Biochemist: The target is Protein GrpE from Chromobacterium violaceum.

Target sequence: MQFRGNVMQENQNQAAEAVENEMTETASAAHTELEQTPEQRIAGLEAEIAELNDTLLRARAELENQRRRAQDEVAAAHKYAIGKFAAELVTVKDYLEMALLDQSGQIDALKMGVDMTLKQLVSAFDKAQIKDIAPKLGDKLDPHQHQAMSAEESDAEPNTVVRVMQKGYLLADRVLRPAMVVVAKAKA

Starting minibinder: SGRREGETEEEREEREREAFEVIKRHVNRTMAVIEEAKESGDPADDAELEALLAEAEELAEENADFPYLQALVLIVIHAIREALEDRREAR

A model of the two together, with the target as the first chain:
């Protein structure tokens, strides 16, 4: 909140208030300040206060309108955040439903359809910044991205991945699900 | 049904099998071109993808008798269109 005295256009003063008037003067300005009555100064200040109050009211109204608009935009973003991803997934669902209605009996055609549908799903994941967590065999366990389901006796270094039971996934930088792995443990 | 007049069940199965082989070759060729085009800005790749798209659209019409095969081709059409769109956005 700003009180623009100032600067407005100004103001000026008598005894104590005039102390702050230290700048260049014109003959007109000098006559005005010296001849203002206390009643004229009070009226001027009251007009300035009224003008500032009107400005404050308009600013508060504008801020409230912006806040409401921003809240509506955030609500809409949350509601439709998955829109592009969902559009890709409805196509995936359509193909899977058609595959269940296939009467051809040709296993190769069914497998090709499943493979193509999977490629579409992978593409949708890539566009949504969903990435696999799939450690290679021999990688050390990373507790932030992996979860050891069991341990298996092995010649490999303890706590290294010997098998991936189920991939994990990241959404951008967030772990949606860790990779479920089996890790090495020392032979007894 | 999609069966042609006078066609036996065995004749329809053979026609479907032959249609699938054509579609399979087109899919394999298309996926290879799409993969190669992911890292290329060569306009010749765009022209090749457009030609594959036209072929896929024709295959979809030719296979209306076999809804599952037609669905396979529609997925291929979608894949080609996405590849072309991705290349436009990358330029």
């Amino acid at each position: 909140m700003q009180f623009r005295g100032n600067v407005m256009q100004e103001n000026q003063n008598q005894a104590a208030e005039a102390v702050e008037n230290e700048m260049t003067e014109t003959a007109s300005a000098a006559h005005t300040e010296l001849e203002q009555t206390p009643e004229q100064r009070i009226a001027g200040l009251e007009a300035e206060i009224a003008e500032l109050n009107d400005t404050l009211l308009r600013a508060r109204a504008e801020l409230e309108n912006q806040r409401r608009r921003a809240q509506d935009e955030v609500a809409a973003a949350h509601k439709y955040a998955i829109g592009k991803f969902a559009a890709e997934l409805v196509t995936v669902k359509d193909y899977l439903e058609m595959a269940l209605l296939d009467q051809s009996g040709q296993i190769d055609a069914l497998k090709m359809g499943v493979d193509m549908t999977l490629k579409q799903l992978v593409s949708a994941f890539d566009k949504a910044q969903i990435k696999d967590i799939a450690p290679k065999l021999g990688d050390k366990l990373d507790p932030h991205q992996h979860q050891a389901m069991s341990a298996e006796e092995s010649d490999a270094e303890p706590n290294t991945v010997v098998r991936v039971m189920q991939k994990g996934y990241l959404l951008a930088d967030r772990v949606l699900r860790p990779a479920m792995v089996v890790v090495a443990k020392a032979k007894a | 049904s999609g069966r042609r007049e006078g066609e036996t069940e065995e004749e329809r199965e053979e026609r479907e099998r032959e249609a699938f082989e054509v579609i399979k070759r087109h899919v394999n060729r298309t996926m290879a071109v799409i993969e190669e085009a992911k890292e290329s800005g060569d306009p010749a790749d765009d022209a090749e993808l457009e030609a594959l798209l036209a072929e896929a659209e024709e295959l979809a019409e030719e296979n209306a008798d076999f809804p599952y095969l037609q669905a396979l081709v529609l997925i291929v059409i979608h894949a080609i269109r996405e590849a072309l769109e991705d290349r436009r956005e990358a330029r």

Structural biologist: All structures and binding effects here are computed, not measured.

Biochemist: Does the L72→P/I75→L/D86→Q variant bind less well than the starting design?

Structural biologist: Yes, it is predicted to bind less well. Originally, binder L72 rests against target M112 and G113, and binder I75 against target Y95, M116 and Q120, while binder D86 grazes target K127. The variant cannot be placed reliably. Proline may disrupt helix 3, though the changes aren't separated. The starting design remains the incumbent.

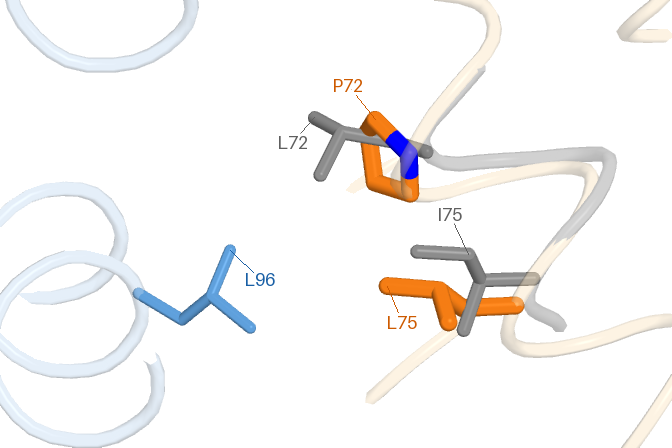
I75→L/L72→P near target L96, with the old binder overlaid on the new pose, old side chains gray, new ones orange and target residues blue. Throughout, dashed lines are the polar contacts of just the one model drawn; the discussion ignores those that don't recur across predictions.

Biochemist: Summarise what A71→H/I75→M does to binding.

Structural biologist: It enhances predicted binding, and both changes are kept. On helix 3, histidine retains alanine's contact with target M98 and adds Y95, perhaps because its ring reaches farther. Methionine keeps isoleucine's contacts with target Y95 and M116 but drops Q120. Binder E16 also leaves target D102 and S104, possibly easing repulsion between the acids. Neither change can take sole credit.

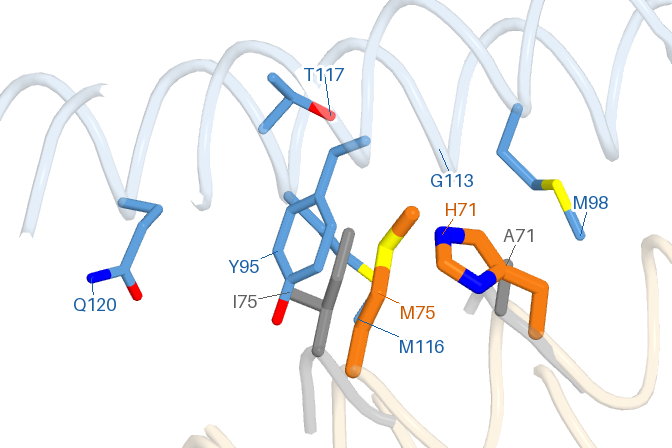
I75→M/A71→H with target Y95, M98, M116 and Q120.

Biochemist: Describe the effect of N28→L.

Structural biologist: None, as modelled. The helix 1 asparagine only brushes target M112, and leucine finds no lasting contact, so its hydrophobic surface seems to go unused. The incumbent stays.

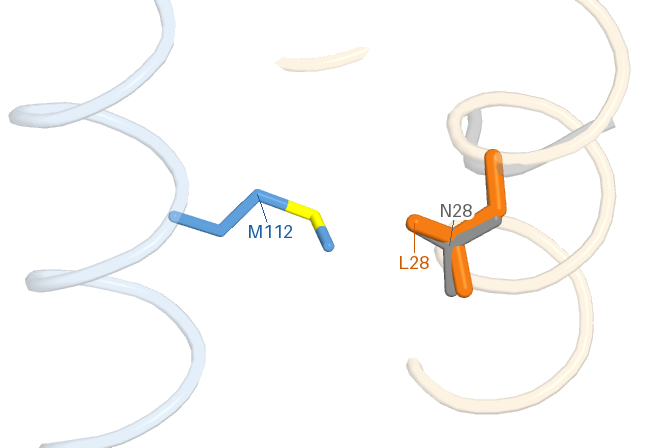
N28→L beside target M112.

Biochemist: Is binding better after M31→Y, or not?

Structural biologist: Better, the prediction says, and it is carried forward. Methionine on helix 1 hardly reaches target M116, whereas tyrosine lies against both M116 and K119. Its broad ring plausibly suits the target's methionine and the hydrocarbon stretch of the lysine.

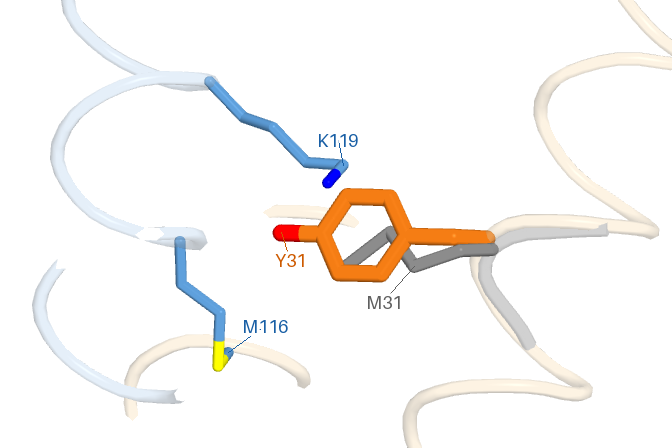
M31→Y with target M116 and K119.

Biochemist: What does E5→P/E13→R/V76→A do to affinity?

Structural biologist: It raises predicted affinity slightly, and all three join the incumbent. Binder positions 5, in a loop, and 13, on helix 1, have no stable target contact before or after. Position 76 on helix 3 skims target M116 either way. The contacts don't explain the gain.

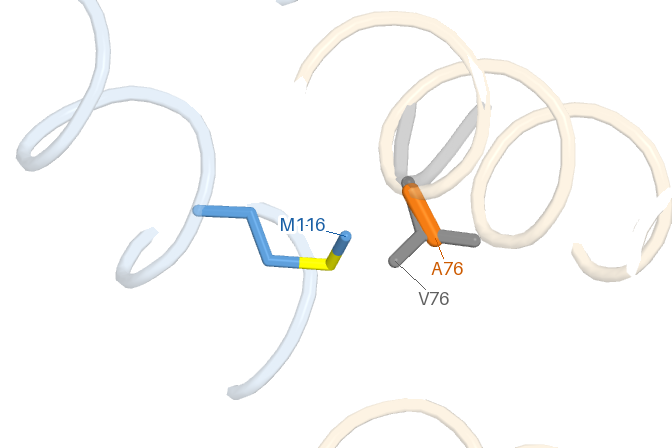
V76→A near target M116.

Biochemist: Does A79→M help or hurt?

Structural biologist: It hurts slightly in the prediction, so it is dropped. Alanine on helix 3 makes no lasting contact, and methionine just reaches target M116 and K119. Hydrogen bonds appear from binder Y31 to target D115 and binder H78 to target Q120, but Y31 loses its packing against target M116. That packing may be worth more than the new bonds.

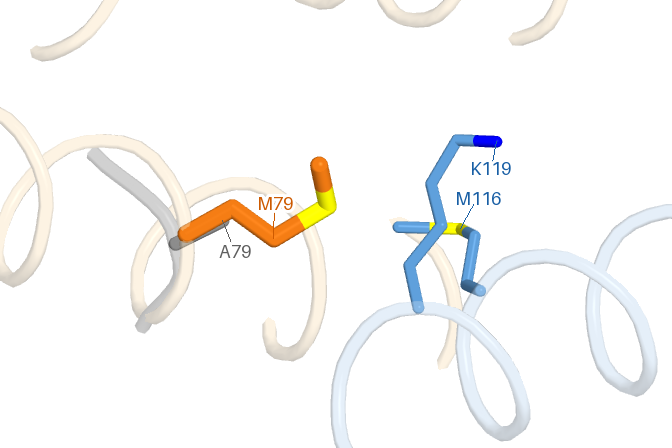
A79→M with target M116 and K119.

Biochemist: Does I23→V/N28→L/A79→M bind less well than the incumbent?

Structural biologist: Yes, by prediction, and it isn't kept. Binder position 23 on helix 1 stays out of contact, L28 now settles against target M112, and binder M79 again grazes target M116 and K119. The previous round's hydrogen bonds return, while binder H71 loses target Y95. A79→M may contribute, given its showing alone, but the cost can't be divided up.

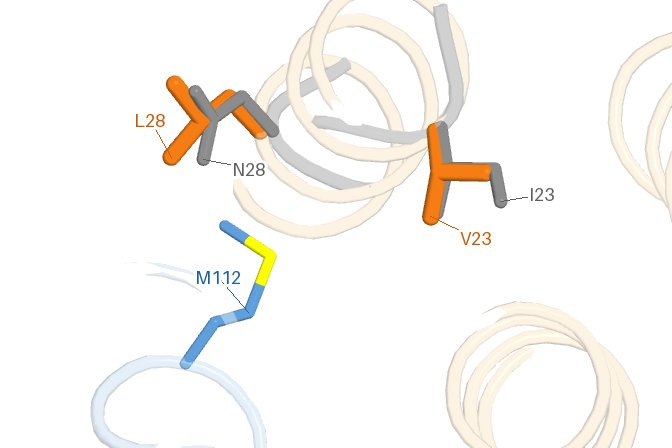
N28→L/I23→V with target M112.

Biochemist: Sum up the consequence of E82→S.

Structural biologist: Predicted binding is essentially unaltered, and the incumbent stands. The helix 3 glutamate forms a salt bridge with target K127 but also sits near the negative target E88. Serine engages neither, so losing an attraction and a repulsion together may cancel out.

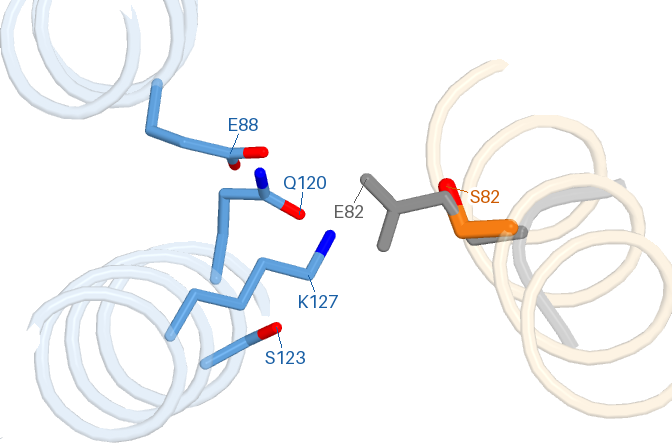
E82→S with target E88, Q120, S123 and K127.

Biochemist: Give me a brief verdict on Y31→Q/Y68→N/L72→W.

Structural biologist: A steep predicted decline, so none is retained. In the incumbent, Y31 covers target M116 and K119. On helix 3, binder Y68 nestles among target M98, A99, D102 and L110, and binder L72 meets target A109. The variant has no dependable bound arrangement. Replacing two rings with amides probably strips away packing, and tryptophan may crowd the interface, but no single culprit is isolated.

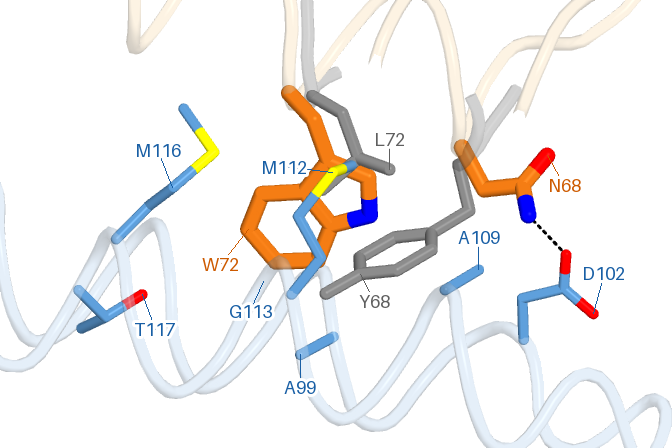
L72→W/Y68→N with target A99, D102, A109, M112 and M116.

Biochemist: Is binding better after H26→N/A83→E?

Structural biologist: No, it is computed to be about the same. Neither binder position, 26 on helix 1 or 83 on helix 3, holds a target contact before or after. Binder L72 picks up target M112 without evident benefit, and the incumbent remains.

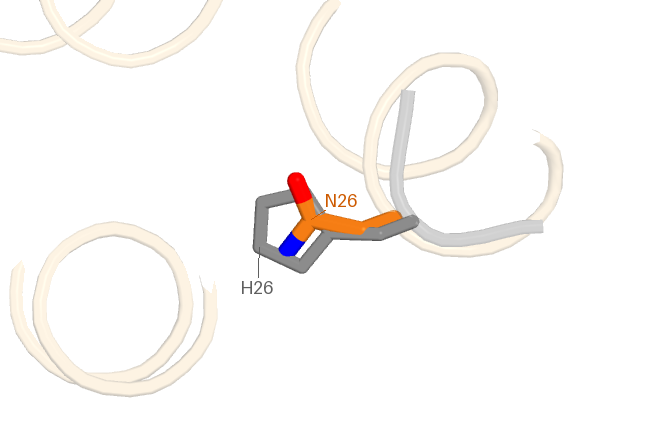
H26→N, with no target residue close enough to draw.

Biochemist: What does F20→L/H71→A/M75→I do to affinity?

Structural biologist: It leaves expected affinity about where it is, and isn't adopted. On helix 1, leucine keeps phenylalanine's contacts with target D108 and A109 but trades M112 for Q106. Binder A71 holds target M98 and loses Y95, while binder I75 meets target Y95 and M116 as methionine does. A new salt bridge from binder K24 to target D108 may offset the losses, although binder E21 also approaches that acid. So the earlier pair of changes seems dispensable in this combination.

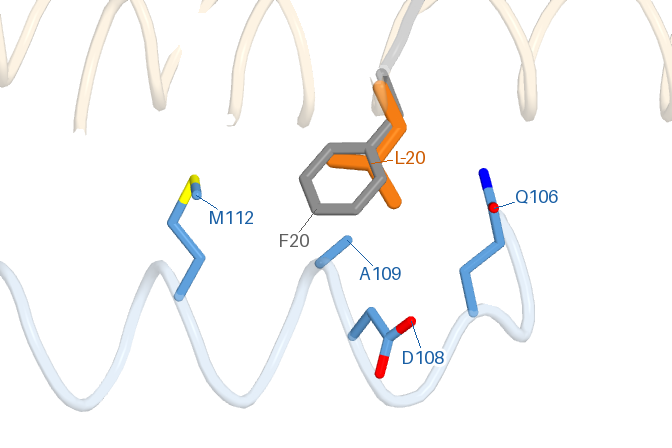
F20→L with target Q106, D108, A109 and M112.

Biochemist: Does P67→L/H71→I/E82→K help or hurt?

Structural biologist: Neither, in the prediction, so the incumbent holds. All three lie on helix 3. Leucine reaches target L101 where proline has no partner, and isoleucine keeps target M98 but gives up Y95. Lysine reverses the charge dilemma, pairing with target E88 while sitting near the positive K127, which now pairs with binder D86. Gains and losses may balance.

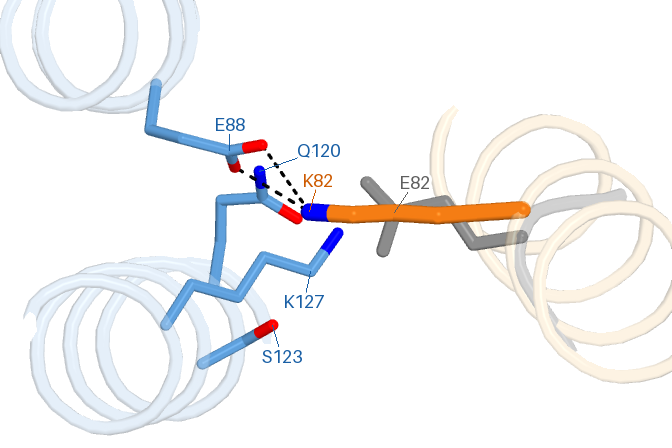
E82→K with target E88, Q120, S123 and K127.

Biochemist: Does F20→Y bind less well than the incumbent?

Structural biologist: Yes, modelled binding is weaker, and phenylalanine stays. Tyrosine keeps the contacts with target D108, A109 and M112 and adds a hydrogen bond to the D108 backbone, while binder H71 loses target Y95. Taking the hydroxyl out of water may cost more than that bond repays.

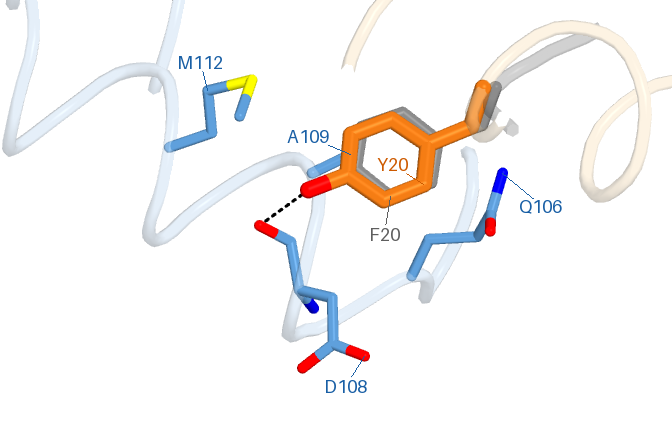
F20→Y with target Q106, D108, A109 and M112.

Biochemist: Summarise the effect of Y68→T.

Structural biologist: Reduced predicted binding, so it is set aside. Threonine hydrogen-bonds to target D102 but gives up tyrosine's contacts with target M98, A99 and L110. Binder H71 also loses target Y95, and binder E16 gains a hydrogen bond to target Q106. The short side chain apparently leaves a hydrophobic patch uncovered, and the polar contacts don't compensate.

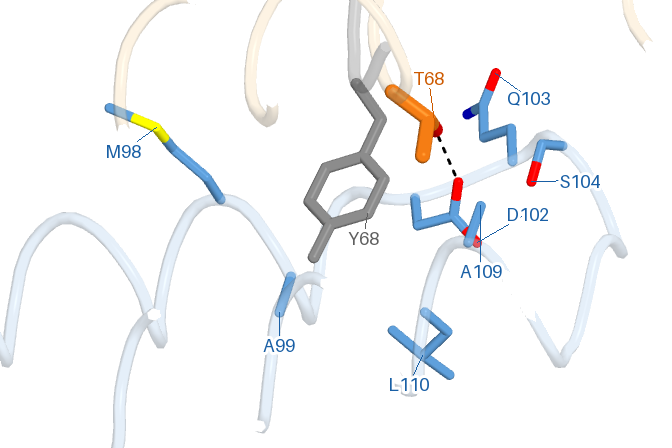
Y68→T with target M98, A99, D102 and L110.

Biochemist: And N63→T/L69→I?

Structural biologist: Neutral, as modelled, so the incumbent stays. Binder position 63 on helix 2 has no lasting target contact either way. On helix 3, L69 grazes target A109, and isoleucine only brushes that residue and Q106. Binder E16 and R17 gain contacts with target Q106, but E16 also nears the negative target D102, which may cancel any benefit.

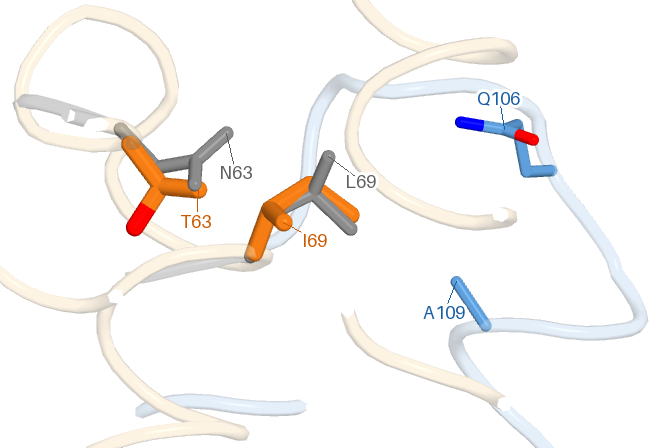
L69→I/N63→T with target Q106 and A109.

Biochemist: Is binding better after Y68→I, or not?

Structural biologist: No, it is predicted to be worse, so tyrosine stays. Isoleucine keeps target L110 and gains Y95, but loses M98, A99 and D102. New contacts from binder P67, H71 and L72 don't rescue it. Since polar threonine and nonpolar isoleucine both fall short, I infer that this site favors the reach and flat shape of the ring.

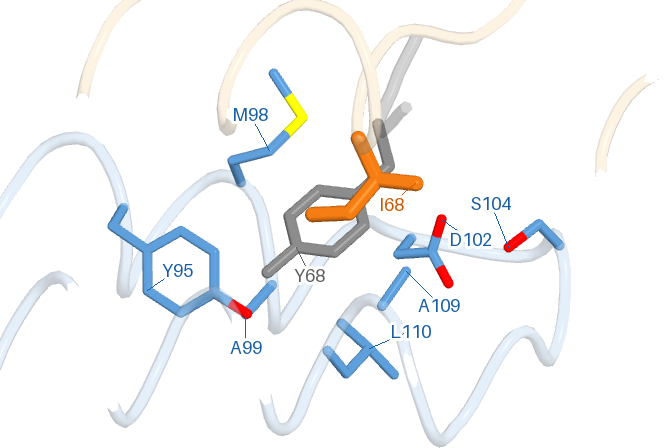
Y68→I with target Y95, M98, A99, D102 and L110.

Biochemist: Which design comes out best overall?

Structural biologist: The one carrying E5→P/E13→R/M31→Y/A71→H/I75→M/V76→A. It is predicted to bind far better than the starting design, with moderate confidence in the modelled interface.

Final sequence: SGRRPGETEEERREREREAFEVIKRHVNRTYAVIEEAKESGDPADDAELEALLAEAEELAEENADFPYLQHLVLMAIHAIREALEDRREAR

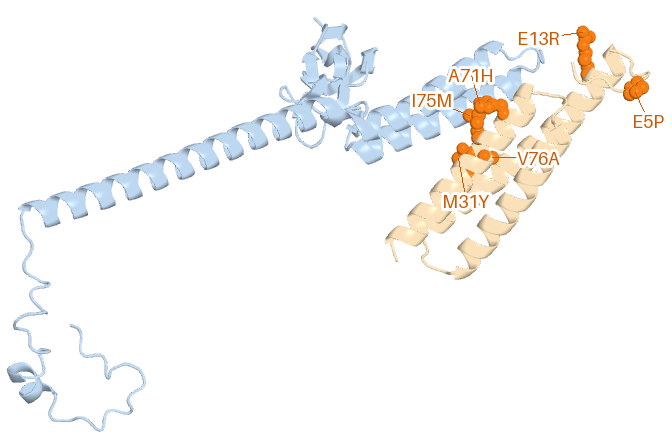
The whole final complex, target pale blue and binder pale orange, with side chains that differ from the start as orange spheres.

Biochemist: What does this target want from a binder?

Structural biologist: The predictions favor broad packing by binder helices 1 and 3 over target Y95, M98, A109, L110, M112 and M116. The clearest preferences are tyrosine at binder position 68, spanning target M98, A99, D102 and L110, and tyrosine at 31, against target M116 and K119. Binder position 20 favors phenylalanine over tyrosine, with leucine tolerated in combination. Binder H71 and M75 flank target Y95, though alternatives hold level alongside other changes. Binder L72 meets target A109, and binder K24 and V27, never varied, lie against target M112. Charge at binder position 82 seems to matter little.

The predictions argue against shrinking binder Y68, putting methionine at 79, or trading packing for hydrogen bonds. Proline and tryptophan at binder position 72 also look risky, although neither appears as a lone change.